Engineer: The site on this target, an antibiotic biosynthesis monooxygenase from Alphaproteobacteria, poses a mixed problem. Greasy side chains lie beside acids, a lysine and exposed backbone, so a binder has to bury oil without stranding charge. These are the sequences we start from.
Target: MISLSAIVPAKPGSEAAMKAALMDMAAYVRDNEPGTVDYYISQGIERPQIFTTYERFTDQAALEAHNGSDAIAKFFEIAQPLLDGEILVFIGSEVSTRADRG
Starting binder: MEEYRIEERRVGDREIYRITLNGRTYIIELSDDELYVYLVNDDGEEIPLNLSYEAVKSFHRPFSEAADRWERRGGRRRRRRR

A model of the two together, with the target as the first chain:
């Protein structure tokens, strides 16, 4: 299982538009990406301009299908004017699951 | 696997990587001081992407390869542009 964590900073005042763009992306993933097993988006409580994602992919091919998709390219077109700085992306292998806690 | 093509061109101390991935074109320009990433949209316009260097390295195979080529040529760790 491959994970992707991202930090997506929105300009002050653009939080609602960024949230909508991220929610549209999540809806596409749910409907079109069977290799993306989980796709979570969070908005900061104390810093509502900071969005984070946690994404889980079955394998490298699934990760690349997501990142190379038309939907991601359209997300970048919509999000670019809303961004306050860089999108930070981290990719890793999962080292724990819920079963490890229980 | 998805098909991609990566072309590189040097202009002075800047490396320019043109990536074709799934029918879309991306451009990465790297120097010791600057990083620029563009998506070429359906109308041919270059849309700046605010990806950090770390994001470029992780995004997709041809992006990772461009970063690897830059580093093998002695390219330095990027400072984030402000």
């Amino acid at each position: 299982m491959i994970s992707l964590s991202a930090i997506v900073p929105a300009k002050p005042g653009s939080e609602a538009a960024m949230k909508a763009a991220l929610m549209d992306m999540a809806a596409y993933v749910r409907d079109n990406e069977p290799g993306t097993v989980d796709y979570y988006i969070s908005q900061g409580i104390e810093r509502p301009q900071i969005f984070t994602t946690y994404e889980r992919f079955t394998d490298q091919a699934a990760l690349e299908a997501h990142n190379g998709s038309d939907a991601i390219a359209k997300f970048f077109e919509i999000a670019q004017p809303l961004l306050d700085g860089e999108i930070l992306v981290f990719i890793g292998s999962e080292v724990s699951t819920r079963a490890d806690r229980g | 696997m998805e098909e991609y093509r990566i072309e590189e061109r040097r202009v002075g101390d800047r490396e320019i990587y043109r990536i074709t991935l799934n029918g879309r074109t991306y451009i990465i320009e790297l120097s010791d001081d600057e990083l620029y990433v563009y998506l070429v949209n359906d109308d041919g316009e270059e849309i700046p992407l605010n990806l950090s260097y770390e994001a470029v390295k992780s995004f997709h195979r041809p992006f990772s390869e461009a970063a690897d080529r830059w580093e093998r040529r002695g390219g330095r760790r990027r400072r984030r542009r402000r």
What holds them together?

Analyst: Everything here, structures and outcomes alike, is computed rather than measured, so real binding remains unknown. In the model, binder Leu39, Leu49, Leu51 and Phe59 gather around target Phe76 and Ala73. Binder Arg24 pairs with target Asp70, and Arg61 with Glu64. Binder Asn50 meets the target loop from Leu83 to Ile87.

Engineer: Were the binder to carry Leu51 to His and Glu54 to Met, how would it fare against the working design?

Analyst: It is predicted to do worse, so neither edit is kept. Loop residue Leu51 rests on target Phe76, while helix residue Glu54 only grazes Val89. The variant has no reliably placed complex, so its new contacts can't be read. Histidine is more polar than leucine, which may suit Phe76 less, but the edits aren't separated.

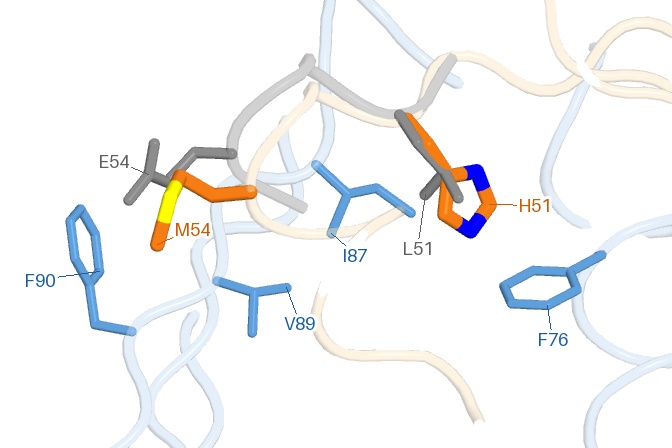
Close-up of Leu51 to His and Glu54 to Met, old side chains gray and new ones orange, with target Phe76, Ile87, Val89 and Phe90 in blue. In every panel, a dashed line is a polar contact in that particular model; the description keeps to bonds found in a majority of the models.

Engineer: Would you expect Arg24 to Ala with Leu51 to Glu to destabilise the complex?

Analyst: Yes, severely, by prediction; the working design is unchanged. Arg24, on a strand, forms a salt bridge with target Asp70 and lies against Ala73. Alanine has no charge to offer Asp70, and glutamate at 51 puts a charge where leucine met Phe76. Either loss could contribute, and the model gives no dependable pose to choose between them.

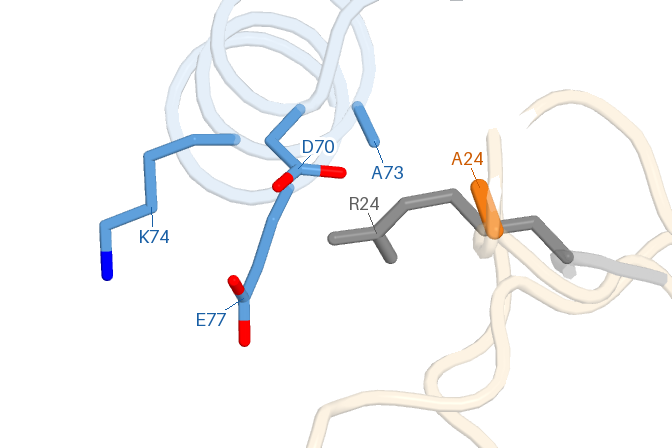
Close-up of Arg24 to Ala, with target Asp70, Ala73, Lys74 and Glu77.

Engineer: Do Leu21 to Lys and Tyr26 to Met leave the affinity intact?

Analyst: No, predicted affinity drops sharply, and both edits are dropped. These strand residues have only slight contact with the target, Leu21 with Gly68 and Tyr26 with Ala73. The variant's placement is uncertain, and such light contacts don't explain so large a loss.

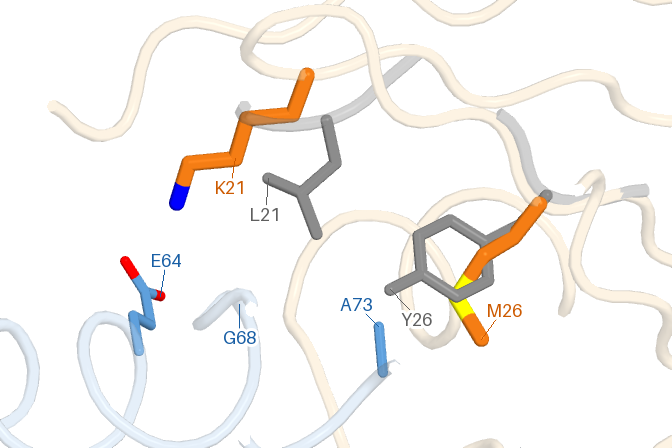
Close-up of Leu21 to Lys and Tyr26 to Met, the variant laid onto the earlier design's pose, with target Glu64, Gly68 and Ala73.

Engineer: I wonder what Pro48 to Met and Asn50 to Gln do to recognition of the target.

Analyst: Recognition suffers badly in the prediction, so the working design keeps Pro48 and Asn50. Pro48, on a strand, has a light touch on target Gln80. Asn50, in a loop, does more: it sits against Leu83, its side chain hydrogen-bonds to the backbone of Gly85, and its backbone pairs with that of Ile87. Glutamine is also polar but longer, and may not fit the same space. No trustworthy pose shows what replaces these contacts.

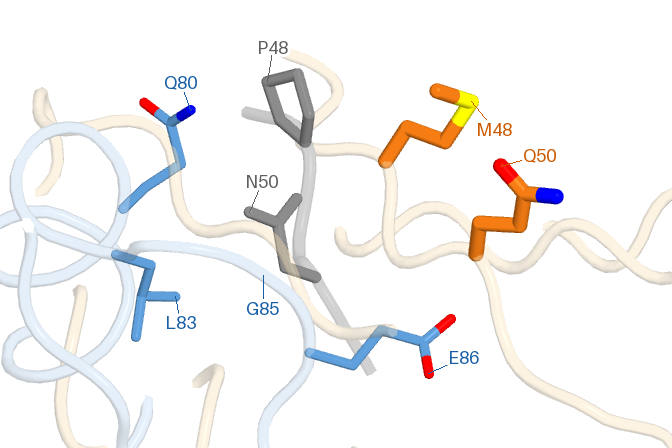
Close-up of Pro48 to Met and Asn50 to Gln, the variant laid onto the earlier design's pose, with target Gln80, Leu83, Gly85 and Glu86.

Engineer: Are Leu49 to Val and Ser58 to Ala expected to be affinity-enhancing or affinity-reducing?

Analyst: Strongly reducing, by prediction, and they are not carried forward. Loop residue Leu49 covers target Phe76, and helix residue Ser58 sits against Ile91. Both replacements are smaller, so they may cover less of the target, though the variant's pose is too uncertain to confirm it.

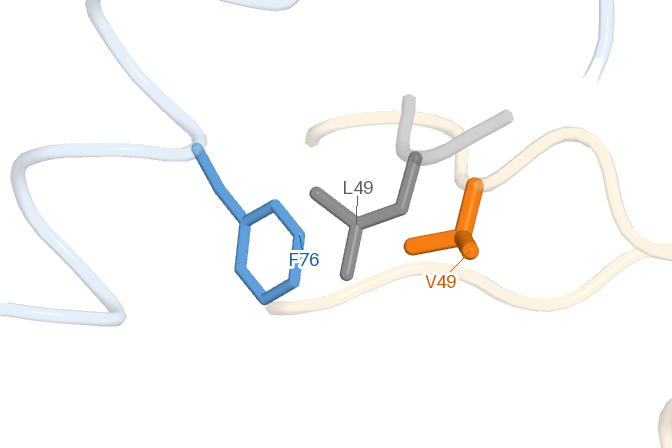
Close-up of Leu49 to Val, the variant laid onto the earlier design's pose, with target Phe76.

Engineer: True or false: with Glu2 to Leu and Arg24 to Leu, the binder no longer binds as well as the working design.

Analyst: True, it is predicted to bind far less well, and the working design stands. Glu2, in a loop, lies against target Glu64, an acid beside an acid. Removing that charge doesn't rescue a variant that also loses the Arg24 salt bridge to Asp70. Leucine is large but uncharged, so bulk alone probably can't replace arginine here. The new contacts can't be resolved.

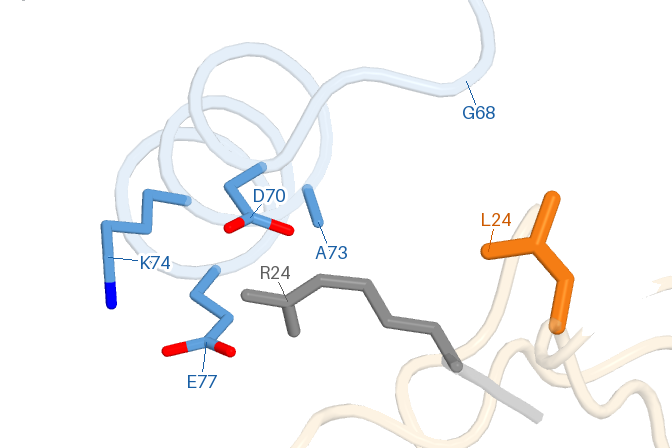
Close-up of Arg24 to Leu, the variant laid onto the earlier design's pose, with target Gly68, Asp70, Ala73, Lys74 and Glu77.

Engineer: Suppose the binder carries Arg24 to Pro and Leu39 to Tyr. How does it fare?

Analyst: Much worse than the working design, by prediction, so both are rejected. Proline, too, leaves target Asp70 without its positive partner. Strand residue Leu39 rests on Ala73, where tyrosine is bulkier and more polar. The complex isn't confidently modelled, so the two effects stay entangled.

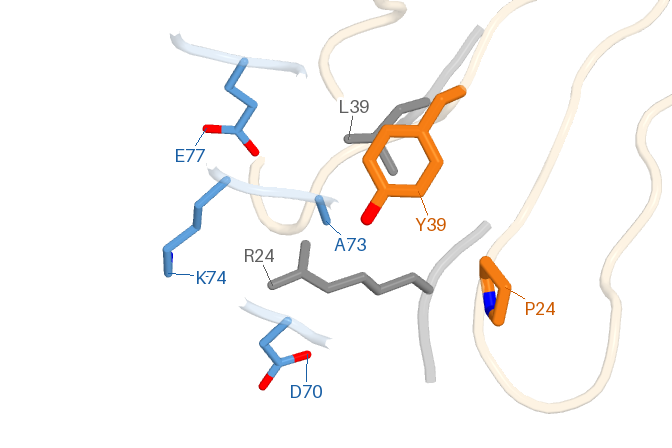
Close-up of Arg24 to Pro and Leu39 to Tyr, the variant laid onto the earlier design's pose, with target Asp70, Ala73, Lys74 and Glu77.

Engineer: Do Asp43 to Asn and Pro48 to Asp destabilise the complex?

Analyst: No, the complex is predicted to be more stable, and both edits join the working design. Residue 43, in a loop, has no steady target contact before or after. Asp48 now lies firmly against target Gln80, which Pro48 only brushed; a polar pairing may suit that spot. Nearby, unchanged Ile47 also reaches Phe76.

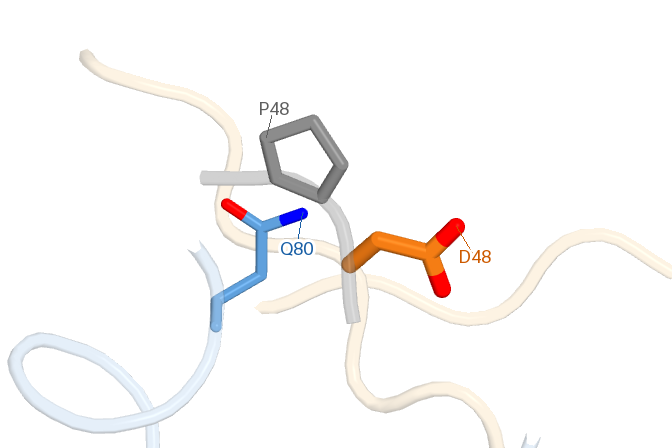
Close-up of Pro48 to Asp, with target Gln80.

Engineer: Is affinity intact after Ile47 to Val and Asn50 to Gly?

Analyst: No, it is predicted to fall steeply, and the working design doesn't change. Strand residue Ile47 covers target Phe76, Glu77 and Gln80, and valine is smaller. Glycine has no side chain to meet Leu83 or to bond with the Gly85 backbone. Either may hurt; the pose is too unsure to tell.

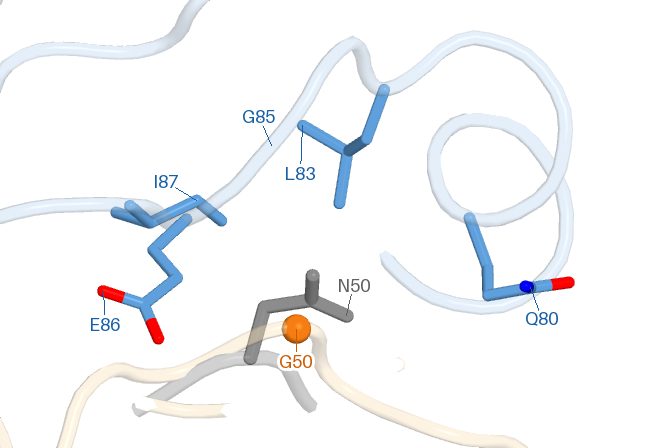
Close-up of Asn50 to Gly, with target Gln80, Leu83, Gly85, Glu86 and Ile87.

Engineer: Help me understand Leu51 to Ile and Phe59 to Tyr. What happens to recognition?

Analyst: Recognition is predicted to suffer, so Leu51 and Phe59 stay. On the helix, Tyr59 keeps its backbone hydrogen bond to target Asn67 but loses Phe76, perhaps because tyrosine is more polar. Ile51 keeps only faint contact with Glu86 and Ile87. Side-chain hydrogen bonds from Asn22, Asn50 and His60 to the target backbone also vanish, and a new backbone bond from Arg61 to Glu64 doesn't make up for them.

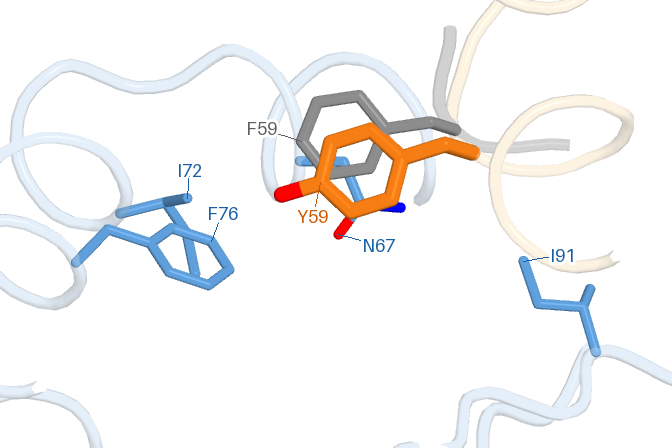
Close-up of Phe59 to Tyr, with target Asn67, Ile72, Phe76 and Ile91.

Engineer: Are Met1 to Glu, Asn50 to Gly and His60 to Asn enhancing or reducing together?

Analyst: Strongly reducing, in the prediction, and none is adopted. Residue 1 has no steady target contact either way. Asn60, in a loop, keeps histidine's contact and side-chain hydrogen bond at Glu64. Gly50 retains only the backbone pairing with Ile87, losing Leu83 and Gly85. That missing side chain is the likeliest cause, though three edits came together.

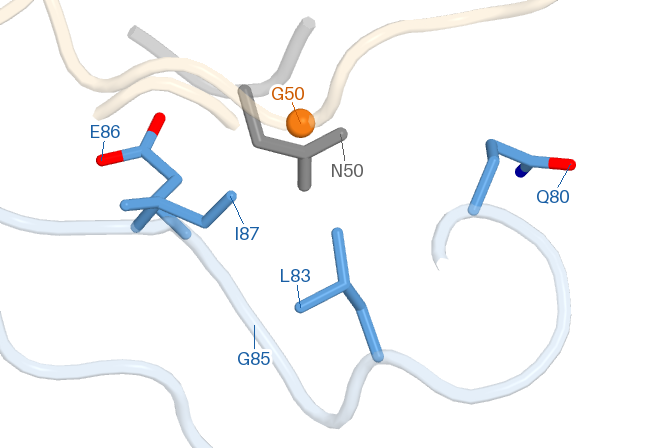
Close-up of Asn50 to Gly, with target Gln80, Leu83, Gly85, Glu86 and Ile87.

Engineer: True or false: Ala55 to Val and Phe59 to Val leave a poorer binder than the working design.

Analyst: True, a much poorer one by prediction, so the working design is kept. Both residues are on the helix: Ala55 meets target Val89, and Phe59 covers Asn67 and Phe76. Valine is smaller than phenylalanine and not aromatic, which may leave Phe76 less covered. At 55 it is larger than alanine, and may crowd. The modelled pose is unreliable, so the shares are unknown.

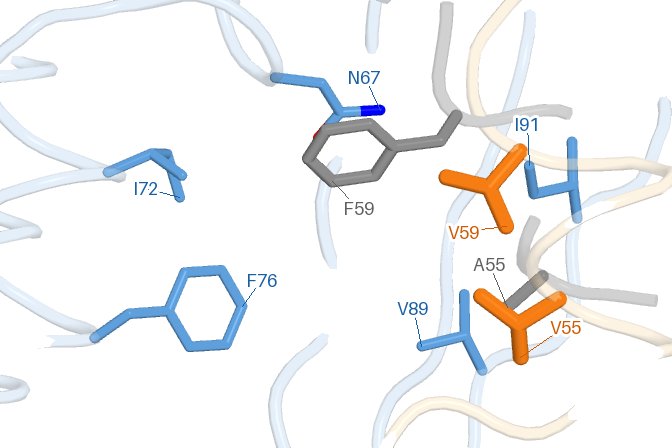
Close-up of Ala55 to Val and Phe59 to Val, with target Asn67, Ile72, Phe76, Val89 and Ile91.

Engineer: How would Val37 to Ala, Asn43 to Asp and Asn50 to Pro fare together?

Analyst: Better than the working design, by prediction, and all three are carried forward, which returns 43 to its original Asp. Residues 37 and 43 have no steady target contact. Pro50 gives up the side-chain bond to Gly85, but keeps Leu83 and the backbone pairing with Ile87, and adds Glu86. Its nonpolar ring may suit Leu83. Some contacts by Arg24, Ile47 and Ser58 disappear, so the contacts explain the gain only partly.

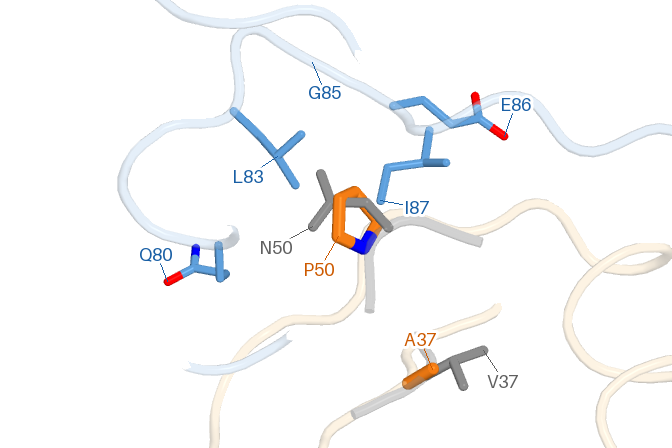
Close-up of Val37 to Ala and Asn50 to Pro, with target Leu83, Gly85, Glu86, Ile87 and Gln80.

Engineer: Does putting in Leu35 to Phe and Arg78 to His destabilise the complex?

Analyst: No, it is predicted to be stabilised, and both edits enter the working design. Neither position, 35 on a strand or 78 in a loop, steadily touches the target. Elsewhere, Leu39 gains Phe76, and Asp42 forms a salt bridge with target Lys74, though it also sits near Asp70, a like charge. How the edits produce these shifts isn't clear from the contacts.

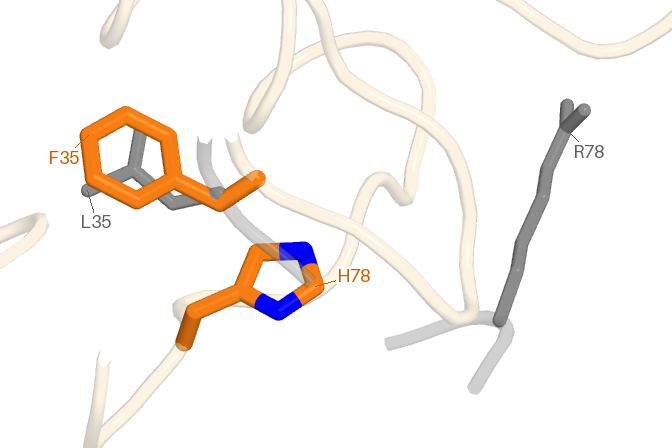
Close-up of Leu35 to Phe and Arg78 to His, with no target residue close enough to be drawn.

Engineer: Does affinity survive Glu2 to Leu with Pro50 to Gly?

Analyst: No, a large drop is predicted, and the working design keeps Glu2 and Pro50. Pro50 now covers target Phe76 and Leu83, and glycine has no side chain to do so. Glu2 sits near the like-charged Glu64, so losing it should be no great cost, yet the variant has no settled pose to confirm that.

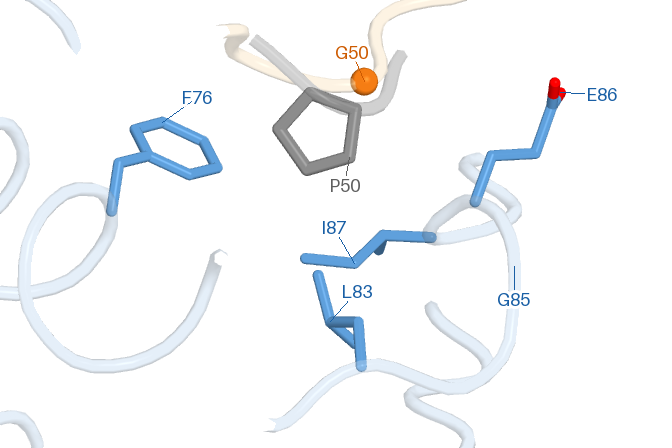
Close-up of Pro50 to Gly, the variant laid onto the earlier design's pose, with target Phe76, Leu83, Gly85, Glu86 and Ile87.

Engineer: And recognition with Asp43 to Asn and His60 to Asn?

Analyst: It is predicted to be worse, so neither edit is kept. Residue 43 again lacks steady contact. Asn60 loses the side-chain hydrogen bond to the Glu64 backbone and has only faint contact with Glu64, Asn67 and Gly68. Asparagine is smaller than histidine, which may be why.

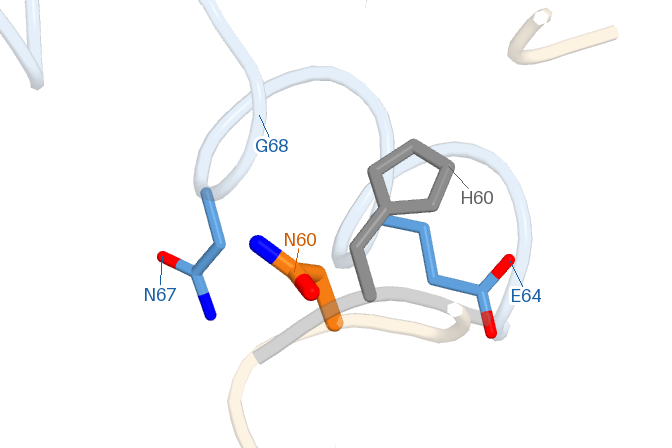
Close-up of His60 to Asn, with target Glu64, Asn67 and Gly68.

Engineer: Which design stands at the end?

Analyst: The one carrying Leu35 to Phe, Val37 to Ala, Pro48 to Asp, Asn50 to Pro and Arg78 to His. It is predicted to be far better than the start.
Final binder: MEEYRIEERRVGDREIYRITLNGRTYIIELSDDEFYAYLVNDDGEEIDLPLSYEAVKSFHRPFSEAADRWERRGGRRHRRRR

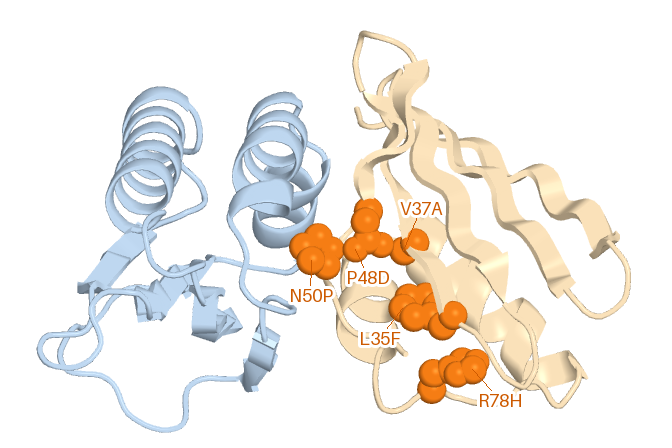
The whole final complex, target pale blue and binder pale orange, with side chains that differ from the start as orange spheres.

Engineer: So what does this target want from a binder?

Analyst: The predictions favor a greasy core around target Phe76: leucine at 39, 49 and 51, and phenylalanine at 59. Polar, charged or smaller replacements there all do worse, though always alongside another edit. They favor arginine at 24 facing Asp70; alanine, leucine and proline all fare much worse, again never alone. At 50, proline looks best, asparagine serves, and glycine or glutamine accompanies heavy losses. Aspartate at 48 appears to suit Gln80 better than proline, while methionine there comes with a loss. Histidine at 60 seems preferable to asparagine. Changes at 35, 37 and 78 accompany gains without touching the target, so their role stays open, as does that of 43, where asparagine appears in both better and worse variants. Above all, avoid stripping the charge facing Asp70, putting polarity against Phe76, or leaving the Leu83 loop without a side chain to meet it.